The target was a peptidase M3A/M3B catalytic domain-containing protein with the sequence: MAAAKKFQQGNSRGLAPWDVLHFTRILRQNKCEVSANILAPYFSLGAVMEGLSGLLHNLYDVTLEVEEPTPGELWATDIYKLAVKHGSEGVLGHIYCDFYERVGKPHQDCHFTIRGGKCLPDGSYQNPVVVLHLNLPSPSWSCPSLLTPSMVENLFHEMGHALHSMLARTQYQHVTGTRCSTDFAEVPSILMESFAQDPRVLSTFARHYKTGDKMPADLLEKMIAARSIFAASEMQLQTFYALLDQHLHGAERWSSSVSTTQILEEVQNKYYGLPYVKNTAWQLRFGHLVGYGAKYYSYLLSRAVASWIWQEYFAEDPFSREMGEKYRVEVLSHGGGKPPRALVEDFLERSVESGSTVRALMTDLDQRKCQVAAAFS

The starting design was a 63-residue minibinder with the sequence: MSKEFKELLEDIEYYFRSERFFAKPFYKRKRKELKRFIKDNPDSKDELEEFIKSFDDLFDKVR

Computed backbone of the complex, before any changes:
């Protein structure tokens, strides 16, 4: 009860449920709904990948370069083999990009490790090999793959995982890259989403595939504002589920006569009026939440940590080599080889606790509110 | 060279400018396709070889 009460107080200081309703009305009244078809011409896959490579060059002195595969190396015709190249260290590893939708391909975007990095007995280093598995639109002779803003964000997210593997330098394959604990695994990927949502980053590559014209600044602002409102609503819903999960799976196991239905009613009564909660099949989500244990809380923890890293190190300048190198050396290079709490606390120089987590999420919500106000002012 | 091929070259020029990151693998893969197509269509060889030369010139401009 104390944690839930404290969280409610923090939530009421940020983007409240009625603020979401207000901003949704503003978007509709100002006709700020921007079709993905209007936006996608500014996000061709080649332009996005060039921009991503440029960002990584600024942060870590690495670039992404397409390499020619050997005959028979690839499992499908439109796979790209990328080398991750460091300016002074050479090739750090390879990413095989299975970008495009096709018949029989699973629809879930993901990444997976073919080979982890490790020190070899002769003192050399075995470079990692990772696969990115996406479902982007197939290109033609005259039209590239054109990405929705959600697809750009997903590409950056999965690259966060791939780069964690490429930049980790662990001694043992089982702890490298994304082989860290669940609590920390999403931090690098969620942090990359912040770069993909930043207008300074987007403006380096968002240009029309036919004309070469930069995306108009007012269109870019509207896109970011709309996405920030939906992200804030999603974060409030996820926070509700995390509080529910805490009540179901707290330090004391539920062995009393208190049913899961009574717990749901108590949490819902505290958050009655949230627009997402009113319009969702919450009973179906409730059944899934009970089955997942602490996994939902673990994802929100990663999101809070990523938000702290963004605010402290990258929000002022998303292209900072100094901050990129600090993050690479102190966080990414360890992979899963250092306890996640200690790694995060050492890097951020502060305690990671429930109160700190709530404050980080509230700061992110406040910034999204400011982005919306700026776009409509 | 036919009107259809000239229009395709204009579209390819936009593609090369937009998709510089993939220009090299696109060029290599499509050039191989064109060479196979010539082999299967000998009556069009001269026009297709003129097209390949223009295609090569477009890639060199982007490089």
């Amino acid at each position: 009860m104390a944690a839930a009460k404290k969280f409610q107080q923090g939530n009421s200081r940020g983007l409240a449920p009625w603020d979401v309703l207000h901003f949704t009305r503003i978007l509709r009244q100002n006709k700020c709904e921007v079709s993905a078809n209007i936006l996608a011409p500014y996000f061709s896959l080649g332009a996005v990948m060039e921009g991503l490579s440029g960002l990584l060059h600024n942060l870590y002195d690495v670039t992404l370069e397409v390499e020619e595969p050997t005959p028979g190396e690839l499992w499908a015709t439109d796979i790209y083999k990328l080398a991750v190249k460091h300016g002074s260290e050479g090739v750090l590893g390879h990413i095989y990009c299975d970008f495009y939708e096709r018949v029989g391909k699973p629809h879930q975007d993901c990444h997976f490790t073919i080979r982890g990095g490790k020190c070899l007995p002769d003192g050399s280093y075995q470079n990692p090999v990772v696969v990115l598995h996406l479902n982007l639109p197939s290109p033609s002779w005259s039209c590239p793959s054109l990405l929705t803003p959600s697809m750009v964000e997903n590409l950056f997210h999965e690259m966060g995982h791939a780069l964690h593997s490429m930049l980790a330098r662990t001694q043992y394959q089982h702890v490298t890259g994304t082989r860290c604990s669940t609590d920390f695994a999403e931090v690098p990927s969620i942090l990359m989403e912040s770069f993909a949502q930043d207008p300074r980053v987007l403006s380096t590559f968002a240009r029309h595939y036919k004309t070469g014209d930069k995306m108009p600044a007012d269109l870019l602002e509207k896109m970011i504002a709309a996405r920030s409102i939906f992200a804030a609503s999603e974060m409030q819903l996820q926070t509700f589920y995390a509080l529910l999960d805490q009540h179901l799976h707290g330090a004391e196991r539920w062995s009393s006569s208190v049913s899961t239905t009574q717990i749901l009613e108590e949490v819902q009564n505290k958050y009655y009026g949230l627009p997402y909660v009113k319009n969702t099949a919450w009973q179906l989500r409730f059944g899934h939440l009970v089955g997942y244990g602490a996994k939902y809380y673990s994802y929100l923890l990663s999101r809070a940590v990523a938000s702290w890293i963004w605010q402290e190190y990258f929000a002022e300048d998303p292209f900072s080599r100094e901050m990129g190198e600090k993050y690479r050396v102190e966080v990414l290079s360890h992979g899963g080889g250092k306890p996640p709490r200690a790694l995060v606390e050492d890097f951020l120089e502060r305690s990671v606790e429930s109160g700190s987590t709530v404050r980080a999420l509230m700061t992110d919500l406040d910034q999204r509110k400011c982005q919306v106000a700026a776009a409509f002012s | 060279m036919s009107k259809e091929f000239k229009e395709l070259l204009e579209d390819i020029e936009y593609y090369f400018r937009s998709e510089r990151f993939f220009a090299k693998p696109f060029y290599k893969r499509k050039r191989k396709e064109l060479k196979r197509f010539i082999k299967d269509n000998p009556d069009s060889k001269d026009e297709l070889e003129e097209f390949i030369k223009s295609f090569d010139d477009l890639f060199d401009k982007v490089r």

The site comprised a largely hydrophobic patch (target L45, G46, M49, L64, V66, Y80, L82 and F99) and loops bearing S44, P139 to P144, Y209 and K210. Binder F21, F22 and P25, in helix 2, covered the patch. Helix 1 lay against the loops, and residues from all three binder helices met target W141. All structures and binding effects described here are computed estimates that only experiments could confirm.

The first candidate combined Y15Q in helix 1 with R20K in helix 2. Binder Y15 had rested against target C143 and P144, while R20 had grazed target E50. Predicted affinity stayed about level with that of the starting design, which remained the running best. Q15 kept the P144 contact and hydrogen-bonded to the target W141 backbone, and the K20 backbone bonded to E50. These polar gains may have offset lost packing, including that of binder F22 against target M49 and V66.

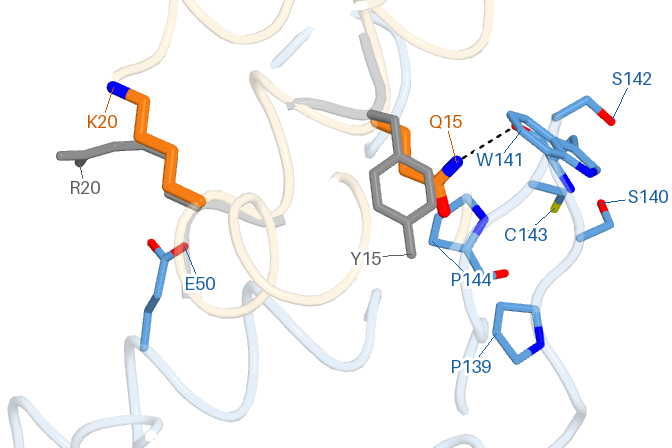
Y15Q and R20K near target E50 and P139 to P144, with old side chains in gray, new ones in orange and target residues in blue. Throughout, dashed lines are the polar contacts of just the one model drawn; the text goes by what most predictions agree on, which may be fewer bonds.

R20P and E33A replaced helix 2 residues that had only brushed target E50 and W141, respectively. With the binder so modified, its predicted affinity fell, and neither substitution was kept. P20 lay against E50, A33 made no lasting contact, and binder Y15 lost target C143. Proline restricts the backbone and may have distorted the start of the helix, although its effect was not separated from that of E33A.

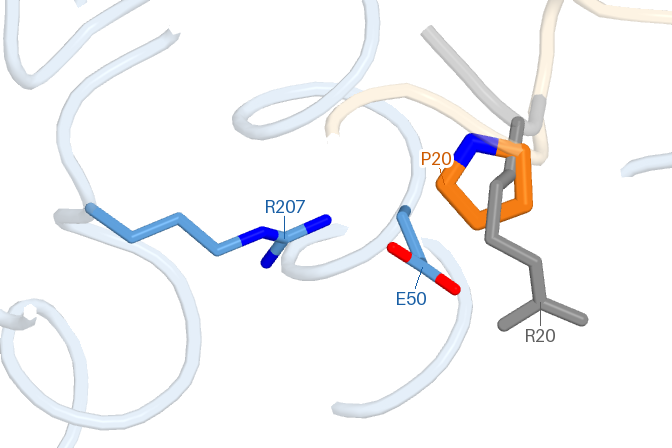
R20P with target E50 and R207.

The next candidate carried Y14E and E19N. Binder Y14, in helix 1, had leaned on target K210. E19, in the following loop, had hydrogen-bonded to target S44 and the G46 backbone and touched P144. When the pair was introduced, the modelled complex was weaker, and the running best stood. N19 preserved the glutamate's contacts, whereas E14 only skimmed target Y209 and K210. Loss of aromatic packing against the lysine was a plausible cause, as was removal of the charge at position 19.

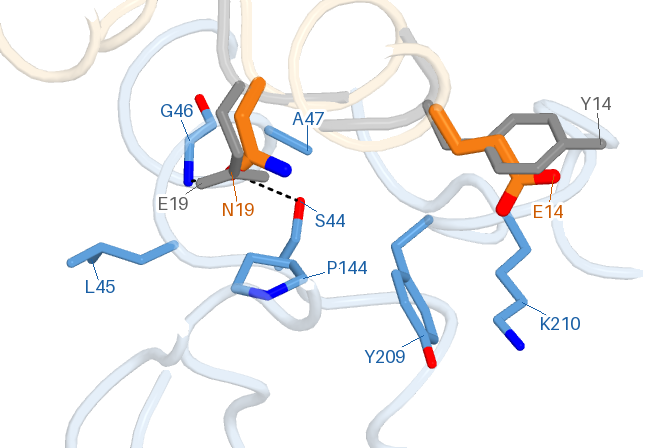
Y14E and E19N with target S44, G46, P144, Y209 and K210.

F22Y and R29Q, both in helix 2, were considered next. Binder F22 had sat among target L45, G46, M49, V66, Y80 and F99, while R29 had touched target Y80 and hydrogen-bonded to the I79 backbone. Relative to the running best, computed affinity was lowered, and the candidate was set aside. Y22 retained the same neighbors, but Q29 gave up both arginine contacts and scarcely reached target T77 and D78. That loss, or the cost of placing a hydroxyl in a nonpolar pocket, could explain the decline.

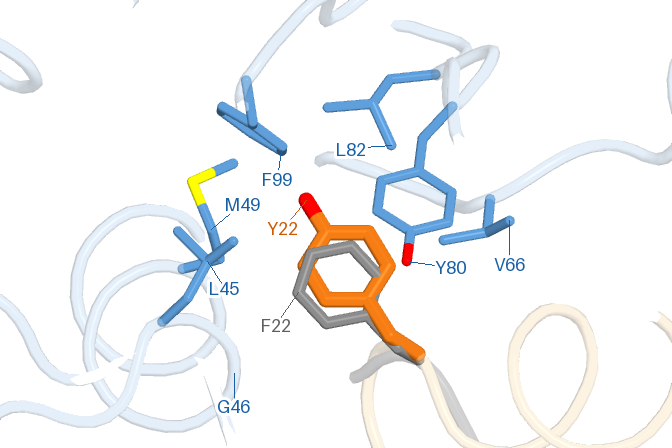
F22Y among target L45, G46, M49, V66, Y80 and F99.

F22H and E33D altered the same pocket residue and the binder glutamate at the edge of target W141. Predicted affinity was greatly diminished versus the running best, and both were discarded. The binder could not be placed reliably, so no new contacts could be assigned. Histidine is smaller and more polar than phenylalanine and probably suited the pocket poorly, though aspartate may also have destabilized helix 2.

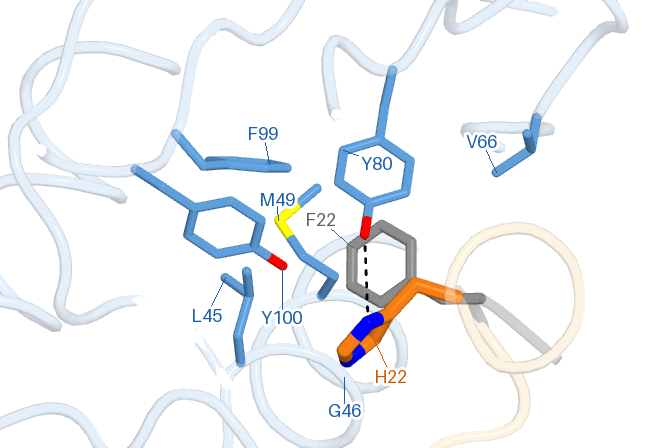
F22H with target L45, M49, V66, Y80, F99 and Y100.

F22A removed the ring from that pocket, while F55Y added a hydroxyl to a helix 3 residue that had contacted target W141. Through these changes the binder's expected affinity fell steeply, and neither was retained. No dependable bound arrangement emerged. An emptied hydrophobic pocket was the likeliest explanation, but a contribution from F55Y could not be excluded.

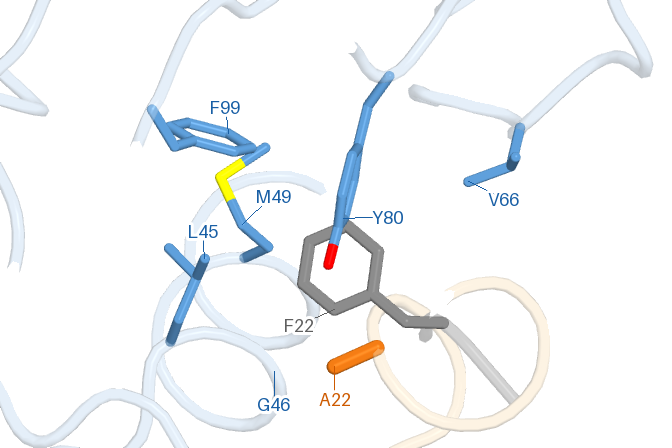
F22A with target L45, G46, M49, V66, Y80 and F99.

E19N was then paired with K30Y. Binder E19 had bonded to target S44 and G46, and K30, in helix 2, had lain along target W141. With both introduced, the complex was predicted to be far weaker, leaving the running best unchanged. N19 and Y30 kept their predecessors' partners, but binder Y15 lost target C143 and binder R29 lost its bond to target I79. The bulky tyrosine may have shifted the binder, although these modest changes did not explain so large a drop.

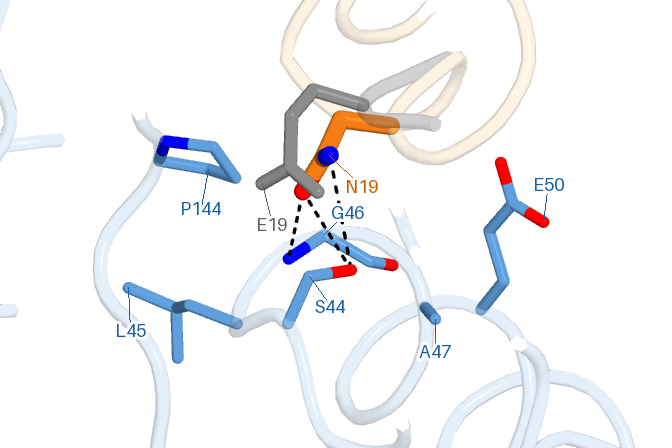
E19N with target S44, G46, E50 and P144.

Another candidate placed two methionines in helix 2, F21M and K30M. Binder F21 had covered target G46, M49, L64, V66 and L82, and K30 had flanked target W141. Relative to the running best, predicted affinity was raised, and both substitutions were carried forward. M21 contacted M49, L64 and L82, and M30 stayed on W141. Binder Y15 gained target P139, although binder F22 lost target L45 and R29 lost its bond to target I79. A flexible methionine may have fitted the patch more easily than a rigid ring, and an uncharged chain may have suited the tryptophan, but neither effect was isolated.

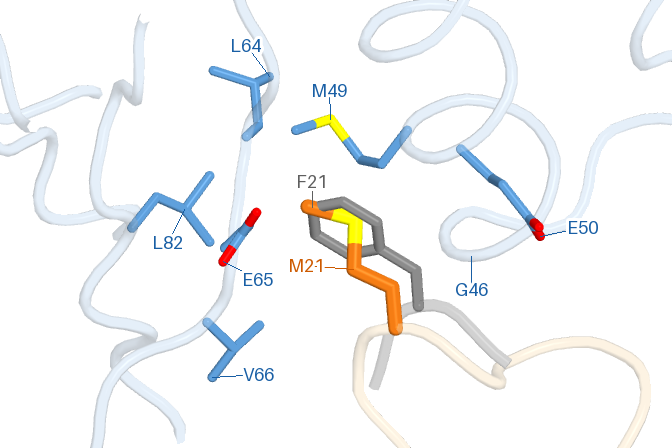
F21M with target G46, M49, L64, V66 and L82.

I12V and E19K were made on this new background. Binder I12, in helix 1, had been in marginal contact with target W141, while E19 had bonded to target S44 and G46 and touched P144. Computed affinity was sharply diminished, and the pair was rejected. V12 rested on W141, but K19 abandoned the glutamate's partners for a hydrogen bond to target Y100. Binder S18 lost its bond to S44, and M21 left target L64 and L82. Unlike glutamate or asparagine, a charged lysine cannot accept a hydrogen bond from a backbone amide, which probably unseated the loop and its neighbors.

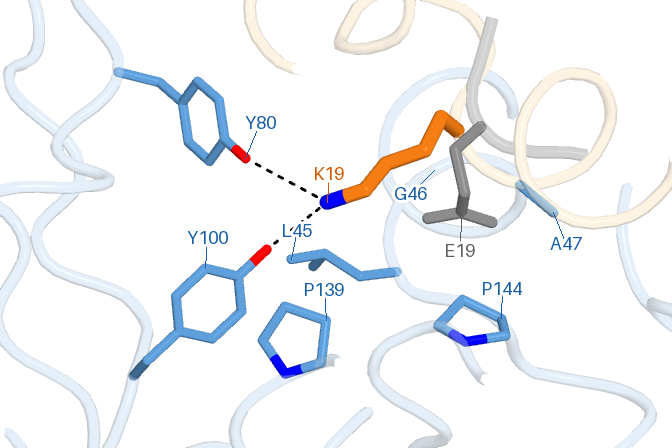
E19K with target L45, G46, Y100 and P144.

F22T and M30I put β-branched residues at the binder positions that had filled the pocket beside target F99 and adjoined target W141, respectively. The modified binder's predicted affinity fell a long way, and the running best stood. Its position on the target was too uncertain for contacts to be read. Threonine was presumably too small and polar for the pocket, and β-branching at either position may have weakened helix 2.

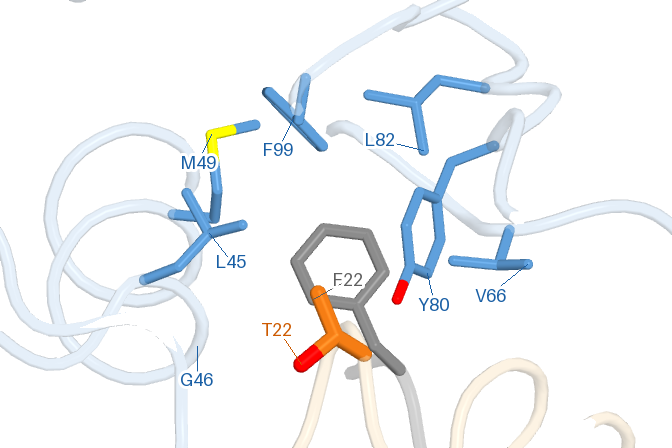
F22T with target M49, V66, Y80, L82 and F99.

S18F and L34W enlarged two side chains. Binder S18, at the end of helix 1, had hydrogen-bonded to target S44 and touched Y209, and L34, in helix 2, had met target W141. When they were introduced, the modelled complex was much weaker, and neither was adopted. F18 lay instead against target T211 and G212, with a backbone bond to R207, while W34 remained on W141. Binder D11 lost target S142, and Y15 lost target P139 and C143, suggesting that the added bulk pushed helix 1 away from that loop.

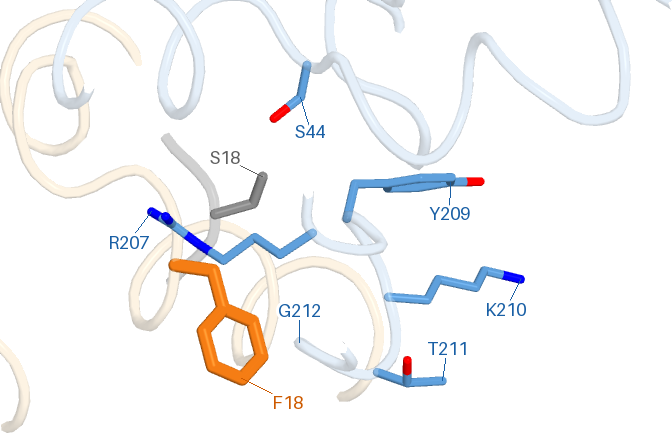
S18F with target S44, R207, Y209, T211 and G212.

Y15Q was next considered together with F26R. Binder Y15 had contacted target P139, C143 and P144, and F26, in helix 2, had rested on target W141. Predicted affinity was raised, and this candidate became the running best. Q15 hydrogen-bonded to the backbone of target S140 and W141 while keeping C143 and P144, and R26 lay against P139 and also bonded to the S140 backbone. Binder S18 and E19 lost their bonds to target S44, but E19 gained one to the L45 backbone. The loop's exposed backbone appeared to suit long hydrogen-bond donors. Because Y15Q had made little difference alongside R20K, the gain may have depended on R26 or on the combination.

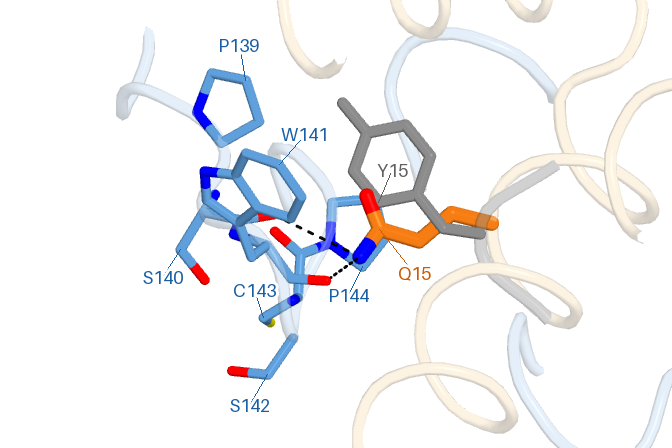
Y15Q beside target P139 to P144.

E4P, early in helix 1, and R63Q, at the C terminus, changed binder residues with no persistent target contact. Expected affinity was essentially retained, and the running best was not replaced. Neither new residue engaged the target, although binder F22 regained target L45. Distance from the interface probably accounted for the tolerance, and proline is generally least disruptive near the beginning of a helix.

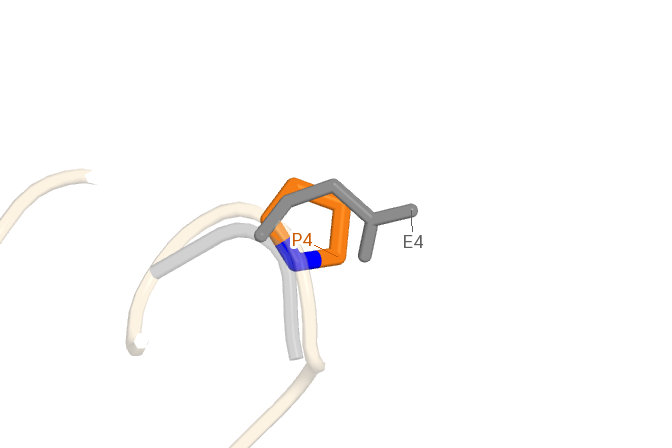
E4P, with no target residue close enough to be drawn.

F37A in helix 2 and S54A in helix 3 trimmed side chains that had also lacked a stable partner on the target. With these modifications, predicted affinity held roughly steady, and they were not carried forward. The alanines stayed clear of the target, while binder F22 and L34 picked up target L45 and W141, respectively. Both positions seemed to matter little for binding, which did not establish that they were dispensable for folding.

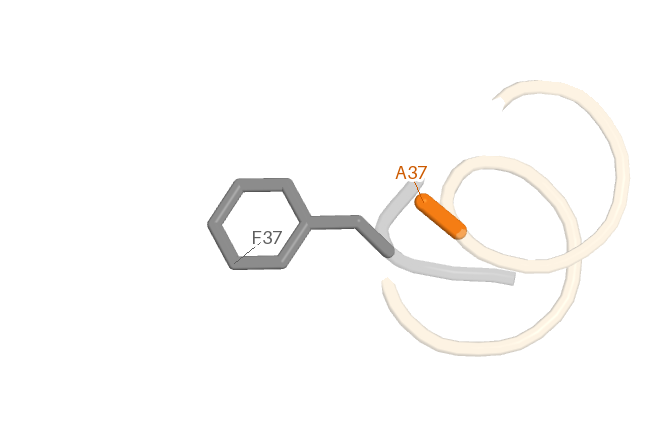
F37A, with no target residue near enough to be shown.

L8A and D11E lay in helix 1, where binder L8 had touched target W141 and S142, and D11 had touched S142. On their introduction the computed complex was weaker, and both were dropped. A8 no longer reached the target, whereas E11 exchanged S142 for a salt bridge with target K210. A probably solvent-exposed ion pair may have been too little to repay the lost packing against the loop.

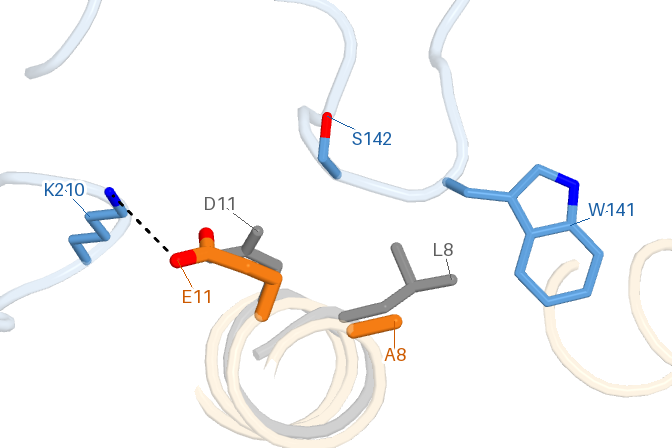
L8A and D11E with target W141, S142 and K210.

F22R and R26Y were considered as a pair. Binder F22 had nestled among target G46, M49, V66, Y80 and F99, and R26 had engaged target P139 and the S140 backbone. Relative to the running best, predicted affinity was greatly lowered, and the candidate was rejected. No trustworthy binding geometry was obtained. Burying a charge in the hydrophobic pocket was probably costly, and tyrosine may also have failed to reproduce the arginine's bond to the loop.

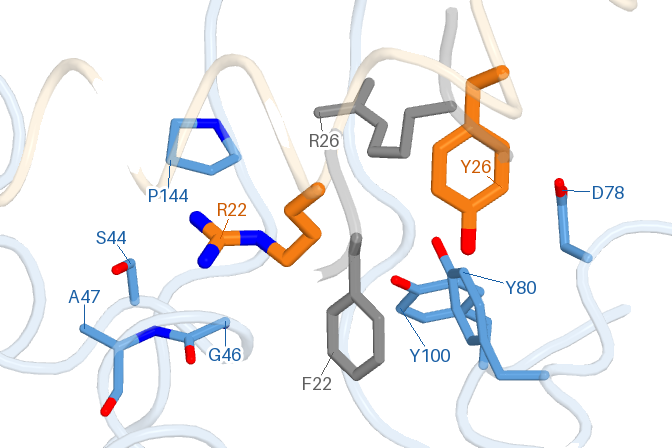
F22R and R26Y laid onto the earlier design's pose, with target S44, G46, D78, Y80, Y100 and P144.

The best design overall carried F21M, K30M, Y15Q and F26R, and was predicted to bind far better than the starting design, with a confidently modelled interface. Its sequence was: MSKEFKELLEDIEYQFRSERMFAKPRYKRMRKELKRFIKDNPDSKDELEEFIKSFDDLFDKVR

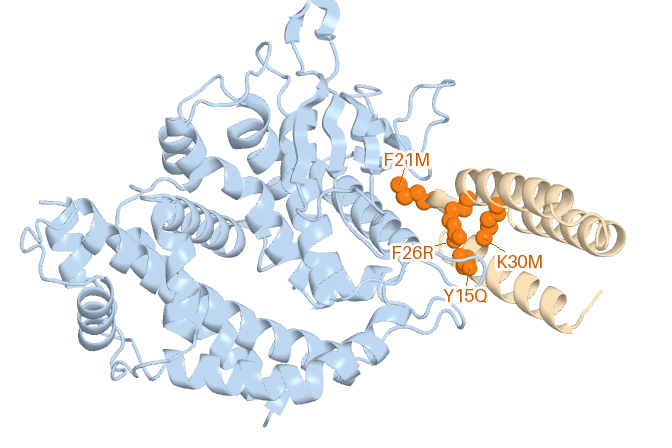
The whole final complex, with the target in pale blue, the binder in pale orange and side chains that differ from the start as orange spheres.

Taken together, the predictions favored a binder that brought nonpolar side chains to the hydrophobic patch and hydrogen-bonding ones to the nearby target backbone. On the patch, this meant phenylalanine at binder position 22, accompanied by M21 and P25. At the target loop from P139 to P144, it meant the donors Q15 and R26, with binder L8, I12 and M30 surrounding target W141. The favored design also kept an acceptor, E19, at the backbone of target L45 and G46, a small S18 beside target Y209, and an aromatic Y14 against target K210. Binder K28 and R29 formed salt bridges with target E68 and D78, whose value was not tested separately.

Because substitutions came in pairs, individual preferences remained inferences. With that caution, the predictions disfavored smaller, more polar or charged replacements for binder F22, lysine or asparagine at 19, proline at 20, added aromatic bulk at 18, 30 or 34, and giving up the contacts of L8, Y14 or R29. Changes away from the interface, at binder positions 4, 37, 54 and 63, offered no clear predicted gain.